Client: The target is a nucleotidyltransferase domain-containing protein: MVLRLWACKSGVKRMTDNYPVPVTDTLLKEITRRIVERFDPERIVLFGSRATGSSRTDSDVDLLVVMDTNRPPIQRAIEVKRACRPRFVSMDVLVKTPQEMEARLERGSFFLRQILEQGKVLYERQP

The starting nanobody, numbered sequentially, is: DVQLVESGGGLVQPGGSLRLSCAASESIRNRFGMAWYRQGPGEQRELVAVIYVLDFERYADSVKGRFTISRDNAKNMVYLLMSNLRPEDTAVYYCNRRRSGPWGQGTQVTVSS

Predicted complex (target, then binder):
């Protein structure tokens, strides 16, 4: 069932159901696996309403992905979403390098601090 | 602030099995993956296995196929089931969310005939 939410490489899959797809732990796990295999990130953090338990069925999946990259910020998010976004699921992806995370936290970013303090760490690379 | 308590170690013969247990608070388990590490005599601490918040698992190559990490959220426990134990698995085993600590006392596993 989970694999039917991604495009088939050999052709177009027909789906008759167009209503929003529930975001289960199984679906989040597959999203996480796809990011890890493709980008080898340092950390993936779920934030926003789905991390705090206040989400609705149509709420976005909000991810912070910390990884090394030389891509401009807009292209990072596009590439990560393309690798992991299931059909019919709204996603916002924020991609930061470890250095950008450090710099913004040192400058007092309340947004990033809230993500790290209240978010759910879906993946963290072990040294 | 979070108390991590490892247990279940002991002396076993080669080929034997043990299950290690780690009691961890709900706030850690809900937000972070949990890992088992081990440190053998005169060696550095090494990663053994990780279970992430969404229950997927990663293993060191040296233990794949022999060890299984799992958790029981109702009991606030993380487990390491060790099978087909070898003398080189002898170590103090620790659970933690990150390698840098703080570390508990660990639980000793000794595999010897």
């Amino acid at each position: 069932m989970v694999l039917r939410l991604w495009a088939c490489k050999s052709g177009v899959k027909r789906m008759t159901d167009n209503y929003p797809v529930p975001v289960t732990d199984t679906l989040l796990k597959e999203i996480t696996r796809r990011i890890v295999e493709r980008f080898d990130p340092e950390r993936i953090v779920l934030f926003g309403s789905r991390a705090t338990g206040s989400s609705r069925t149509d709420s976005d999946v909000d991810l912070l992905v910390v990884m090394d990259t030389n891509r401009p910020p807009i292209q990072r998010a596009i590439e990560v979403k393309r690798a992991c976004r299931p059909r019919f699921v709204s996603m916002d992806v924020l991609v930061k390098t470890p250095q950008e995370m450090e710099a913004r936290l040192e400058r007092g970013s309340f947004f990033l601090r809230q993500i790290l303090e209240q978010g759910k760490v879906l993946y963290e690379r072990q040294p | 602030d979070v108390q991590l308590v490892e247990s279940g170690g002991g002396l076993v013969q080669p080929g034997g099995s043990l299950r290690l247990s780690c009691a961890a608070s709900e706030s850690i388990r809900n937000r972070f993956g949990m890992a088992w590490y081990r440190q053998g005599p005169g060696e550095q601490r090494e990663l053994v296995a990780v279970i992430y918040v969404l229950d997927f698992e990663r293993y060191a190559d040296s233990v794949k196929g022999r060890f299984t990490i799992s958790r029981d959220n109702a009991k606030n426990m993380v487990y390491l089931l060790m099978s087909n134990l070898r003398p080189e698995d002898t170590a103090v085993y620790y659970c933690n969310r990150r390698r840098s600590g703080p570390w508990g006392q660990g639980t000793q596993v000794t595999v010897s005939s």

Consultant: All structures and binding outcomes here are computed predictions, not assay measurements.

Client: What happens with binder edits Val50Leu and Phe56Ser, both in CDR2?

Consultant: Val50 rests against target Gln126, and Phe56 against Lys29 and Tyr123. The predicted effect is negative, with no reliable placement of the binder. Serine may offer too little nonpolar surface, but either edit could be responsible.

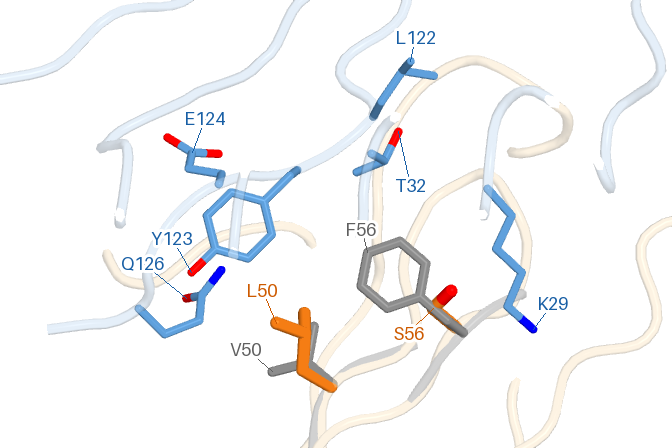
Val50Leu and Phe56Ser near target Lys29, Tyr123 and Gln126, with old side chains gray, new ones orange and target residues blue. In every panel, a dashed line is a polar contact in that particular model; the discussion ignores those that don't recur across predictions.

Client: And Arg31Gly in CDR1?

Consultant: Arg31 lies against target Glu117, hydrogen-bonds to the backbones of Leu116, Glu117 and Gly119, and pairs backbone to backbone with Val121. The modelled interaction gets weaker and the pose is uncertain. Glycine probably removes an anchor, since arginine can donate several hydrogen bonds to carbonyls at this helix end.

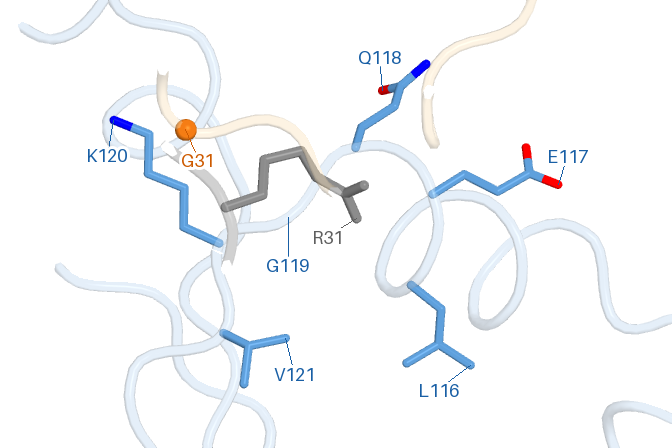
Arg31Gly beside target Leu116, Glu117 and Gly119.

Client: How about Leu54Ser with Asp55Glu in CDR2?

Consultant: Leu54 nestles among target Asp25, Leu28, Lys29 and Leu122, while Asp55 grazes Lys29. This candidate has a negative predicted effect and no clear docking. Serine may leave the target leucines uncovered, though neither edit is isolated.

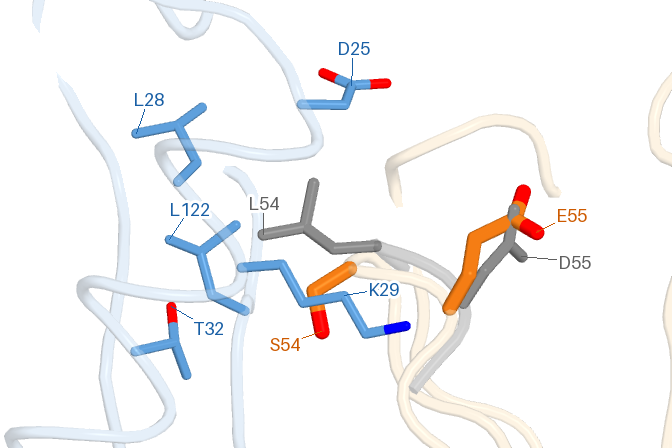
Leu54Ser and Asp55Glu near target Leu28, Lys29 and Leu122.

Client: Suppose Arg31Lys comes with Arg99Val in CDR3?

Consultant: Arg31 holds the target's helix end, and Arg99 touches target Pro127. The modelled interaction weakens, leaving the placement unresolved. Lysine keeps the charge but lacks arginine's broad hydrogen-bonding group, which may matter, as may the loss of Arg99.

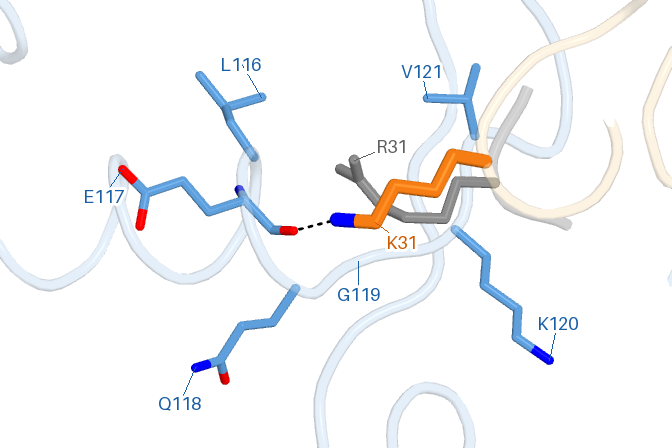
Arg31Lys beside target Leu116, Glu117 and Gly119.

Client: What about Arg31His with Arg97Ser in CDR3?

Consultant: Beyond Arg31's backbone bonds, this involves Arg97's faint contact with target Glu124. The predicted effect is negative, and no dependable pose emerges. Histidine is plausibly too short to reach the same carbonyls, although Ser97 could contribute.

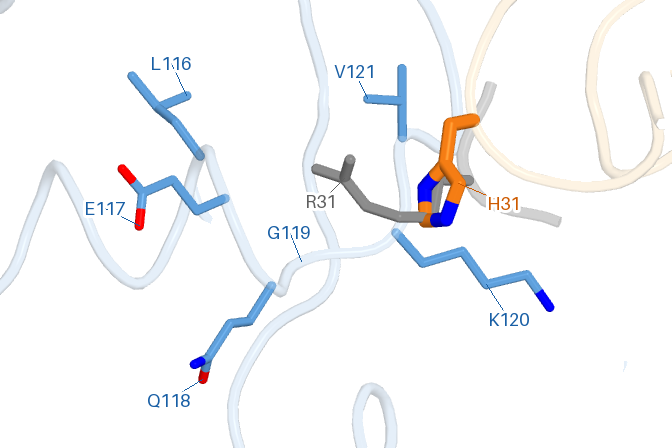
Arg31His beside target Leu116, Glu117 and Gly119.

Client: How do Tyr52His and Leu54Tyr fare in CDR2?

Consultant: Tyr52 lies along target Leu122, Tyr123 and Glu124, hydrogen-bonding to Glu124's backbone. Leu54 sits between the Leu28 helix and the Leu122 strand. Together the edits weaken the modelled interaction and leave docking uncertain. Smaller, more polar histidine may cover the strand poorly, but the pair cannot be separated.

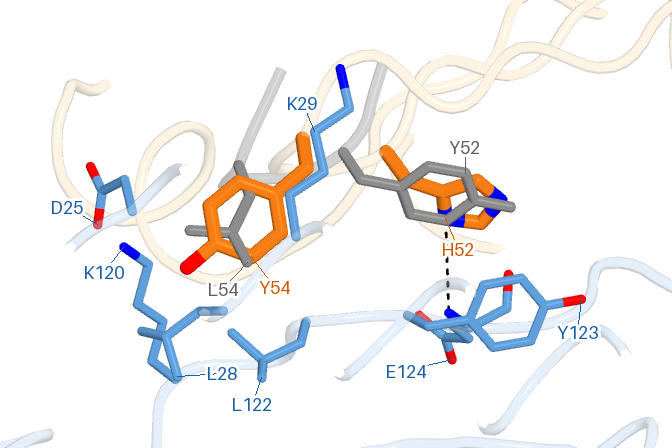
Tyr52His and Leu54Tyr near target Leu28, Leu122 and Tyr123.

Client: And Leu54Phe with Arg99Tyr?

Consultant: Leu54 meets the target's Leu28 patch, and Arg99 its Pro127. The predicted effect comes out negative. With no trustworthy pose, contacts cannot tell us which ring is responsible.

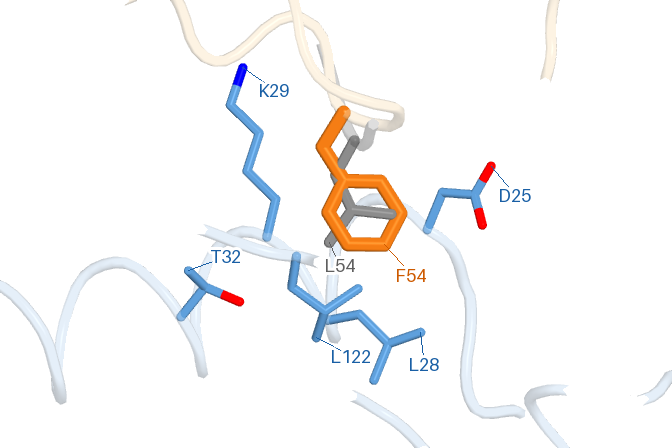
Leu54Phe near target Asp25, Leu28 and Leu122.

Client: What does Arg31Phe with Arg99Ile do?

Consultant: These arginines engage the target's helix end and Pro127, respectively. The modelled interaction is weaker, without a settled position. Phenylalanine cannot donate side-chain hydrogen bonds, a likely cost, though Ile99 may add to it.

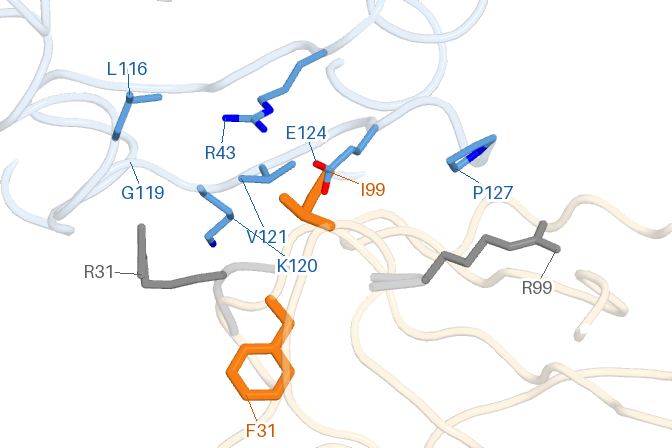
Arg31Phe and Arg99Ile near target Leu116, Gly119 and Pro127.

Client: And Tyr52Arg alone?

Consultant: Tyr52's ring covers the target strand from Leu122 to Glu124. The predicted effect is negative, and the binder's placement is doubtful. A flexible, charged chain seems a poor substitute for that ring, even near a glutamate.

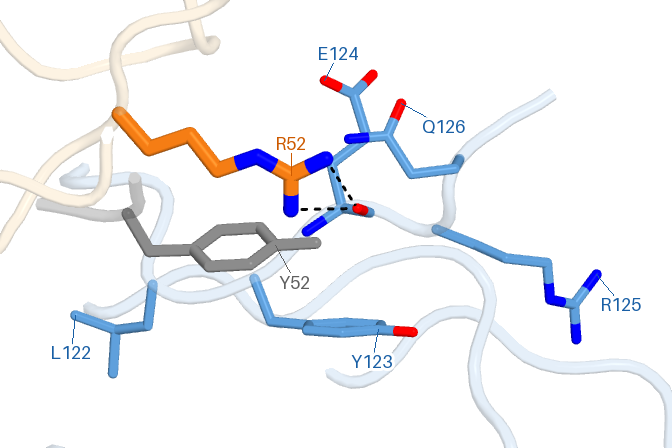
Tyr52Arg beside target Leu122, Tyr123 and Glu124.

Client: What about Phe56Leu?

Consultant: Phe56 leans on target Lys29 and Tyr123. The modelled interaction gets stronger, so this replaces the start as the best design so far. Leu56 lightly brushes target Lys29, Thr32, Arg33 and Tyr123, and binder Asp55 gains a hydrogen bond to Lys29 involving backbone. A compact nonpolar group may let the loop settle against the helix.

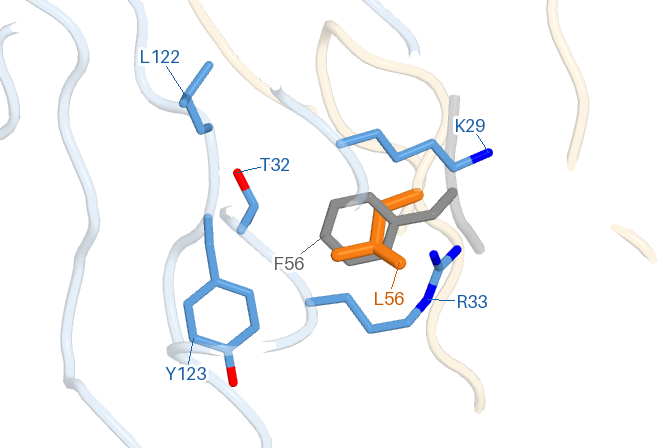
Phe56Leu near target Lys29, Thr32, Arg33 and Tyr123.

Client: On that design, how does Leu54Tyr with Arg98Met in CDR3 do?

Consultant: Leu54 contacts target Asp25, Leu28, Lys29 and Leu122, while Arg98 has no consistent partner. The predicted effect is positive, and both edits carry forward. Tyr54 trades Lys29 for target Leu46 and Lys120, and Met98 skims Glu124 and Gln126. Binder Leu56 settles against Thr32. Binder Arg99 leaves Pro127 for a salt bridge with Glu124, though near the like-charged target Arg43. The Asp55 bond disappears, as does binder Tyr37's bond to Gln126.

The ring may fill its patch more fully, but credit is shared. Its earlier setback could reflect the accompanying His52 or the different background.

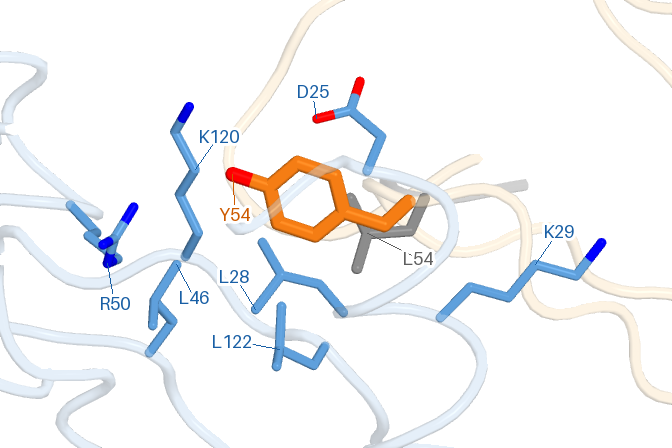
Leu54Tyr among target Leu28, Leu46, Lys120 and Leu122.

Client: What follows from Asn30Glu in CDR1 with Tyr52Phe?

Consultant: Asn30 has no stable contact. Tyr52 covers target Leu122 and Tyr123 and bonds to Glu124's backbone. The modelled interaction strengthens, making this the best design so far. Phe52 lies along all three without the bond, Glu30 grazes target Lys120, and binder Tyr54 picks up Lys29. The ring appears to matter more than its hydroxyl, while Glu30 may add charge attraction.

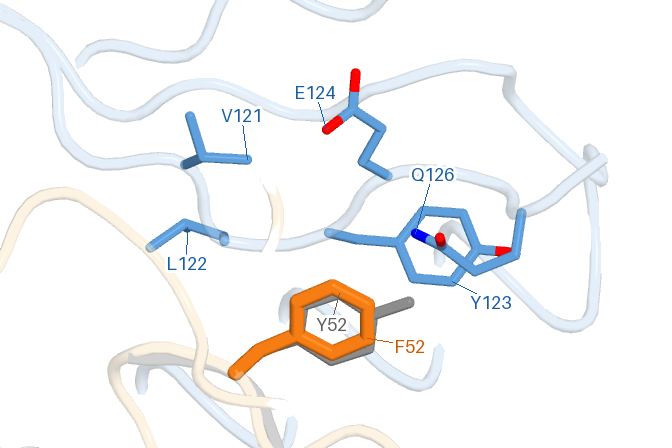
Tyr52Phe beside target Leu122, Tyr123 and Glu124.

Client: And Arg31His with Tyr54Lys?

Consultant: Arg31 retains its bonds and also touches target Gln118. Tyr54 contacts Asp25, Leu28, Lys29, Leu46 and Leu122, and hydrogen-bonds to Lys120. The predicted effect is strongly negative, with no credible pose. Two likely anchors go at once, and Lys54 would put positive charge among target leucines and lysines.

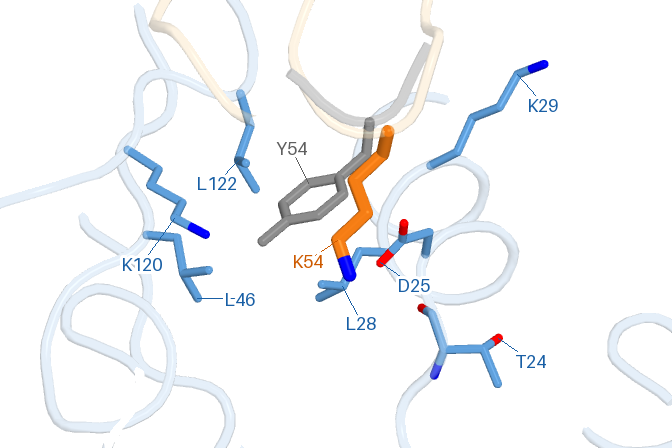
Tyr54Lys near target Leu28, Lys29, Leu46 and Lys120.

Client: How about Tyr54Phe with Arg58Lys in CDR2?

Consultant: Tyr54 fills its patch and bonds to target Lys120, while Arg58 just reaches Val36 and Tyr123. The modelled interaction gets weaker. Phe54 keeps the packing but loses the bond, Lys58 keeps the light contacts, and binder Arg99 comes against Glu124. The missing hydroxyl may explain it, though Lys58 cannot be excluded.

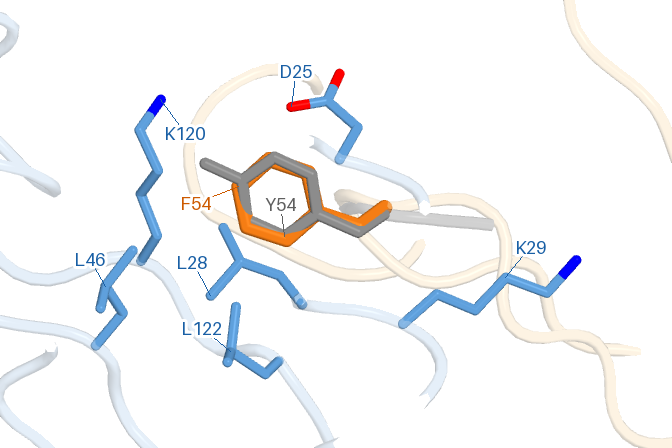
Tyr54Phe among target Leu28, Leu46, Lys120 and Leu122.

Client: What of Phe52Pro with Asp55Glu?

Consultant: Phe52 spans target Leu122 to Glu124, and Asp55 brushes Lys29. The modelled interaction becomes much weaker, and docking is unresolved. Proline removes the aromatic face and may distort CDR2, while Glu55's share is unknown.

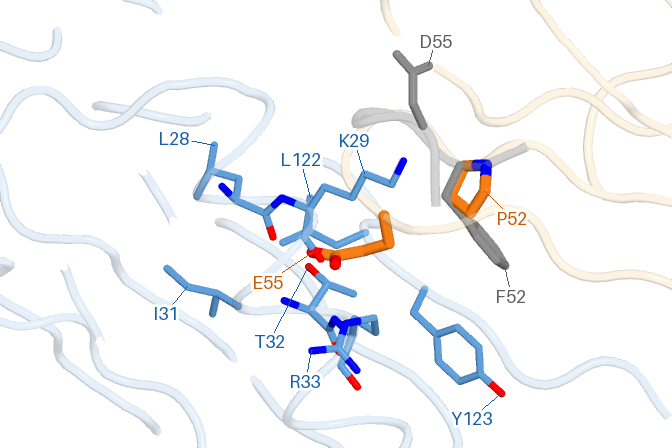
Phe52Pro and Asp55Glu near target Lys29, Leu122 and Tyr123.

Client: And Arg29Leu with Met34Ile in CDR1?

Consultant: Neither binder residue holds a lasting target contact. The predicted effect is positive, and both edits stay. The replacements make no steady contact either, though binder Met98 now rests against target Gln126. Direct contacts don't explain the gain, which might come from a change in loop shape.

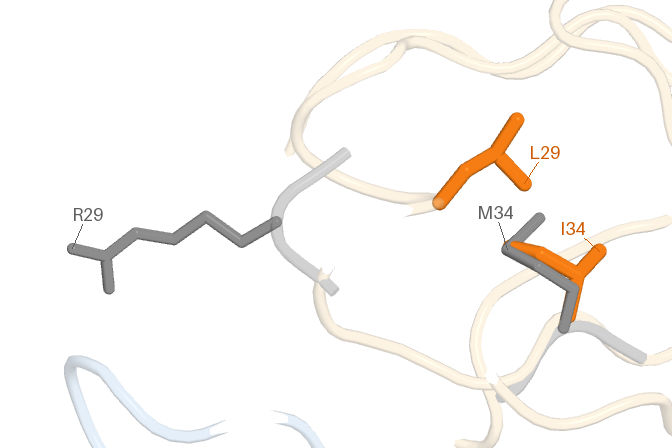
Arg29Leu and Met34Ile, with no target residue close enough to be drawn.

Client: Which design is best overall?

Consultant: That candidate, carrying Arg29Leu, Asn30Glu, Met34Ile, Tyr52Phe, Leu54Tyr, Phe56Leu and Arg98Met. Its modelled interaction is far stronger than the start's, and its interface is predicted with confidence: DVQLVESGGGLVQPGGSLRLSCAASESILERFGIAWYRQGPGEQRELVAVIFVYDLERYADSVKGRFTISRDNAKNMVYLLMSNLRPEDTAVYYCNRMRSGPWGQGTQVTVSS

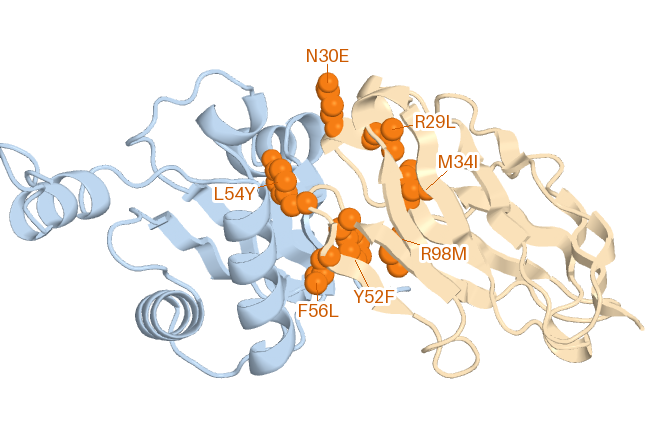
The final complex, with the target pale blue, the binder pale orange and side chains that differ from the start as orange spheres.

Client: So what does this target want from a binder?

Consultant: The predictions favor arginine at binder position 31, bonding to the backbones of target Leu116, Glu117 and Gly119, with binder Phe32 against Val121. They favor a six-membered aromatic ring at 52 along target Leu122 to Glu124, tyrosine at 54 in the patch lined by Leu28, Leu46 and Leu122, and leucine at 56 against Lys29, Thr32 and Arg33. Binder Leu47 and Met98 cover target Gln126.

They disfavor replacing Arg31, putting histidine, arginine or proline at 52, serine or lysine at 54, and serine at 56. Only Arg31Gly, Tyr52Arg and Phe56Leu are evaluated alone, so the other preferences are inferred from paired edits and contacts.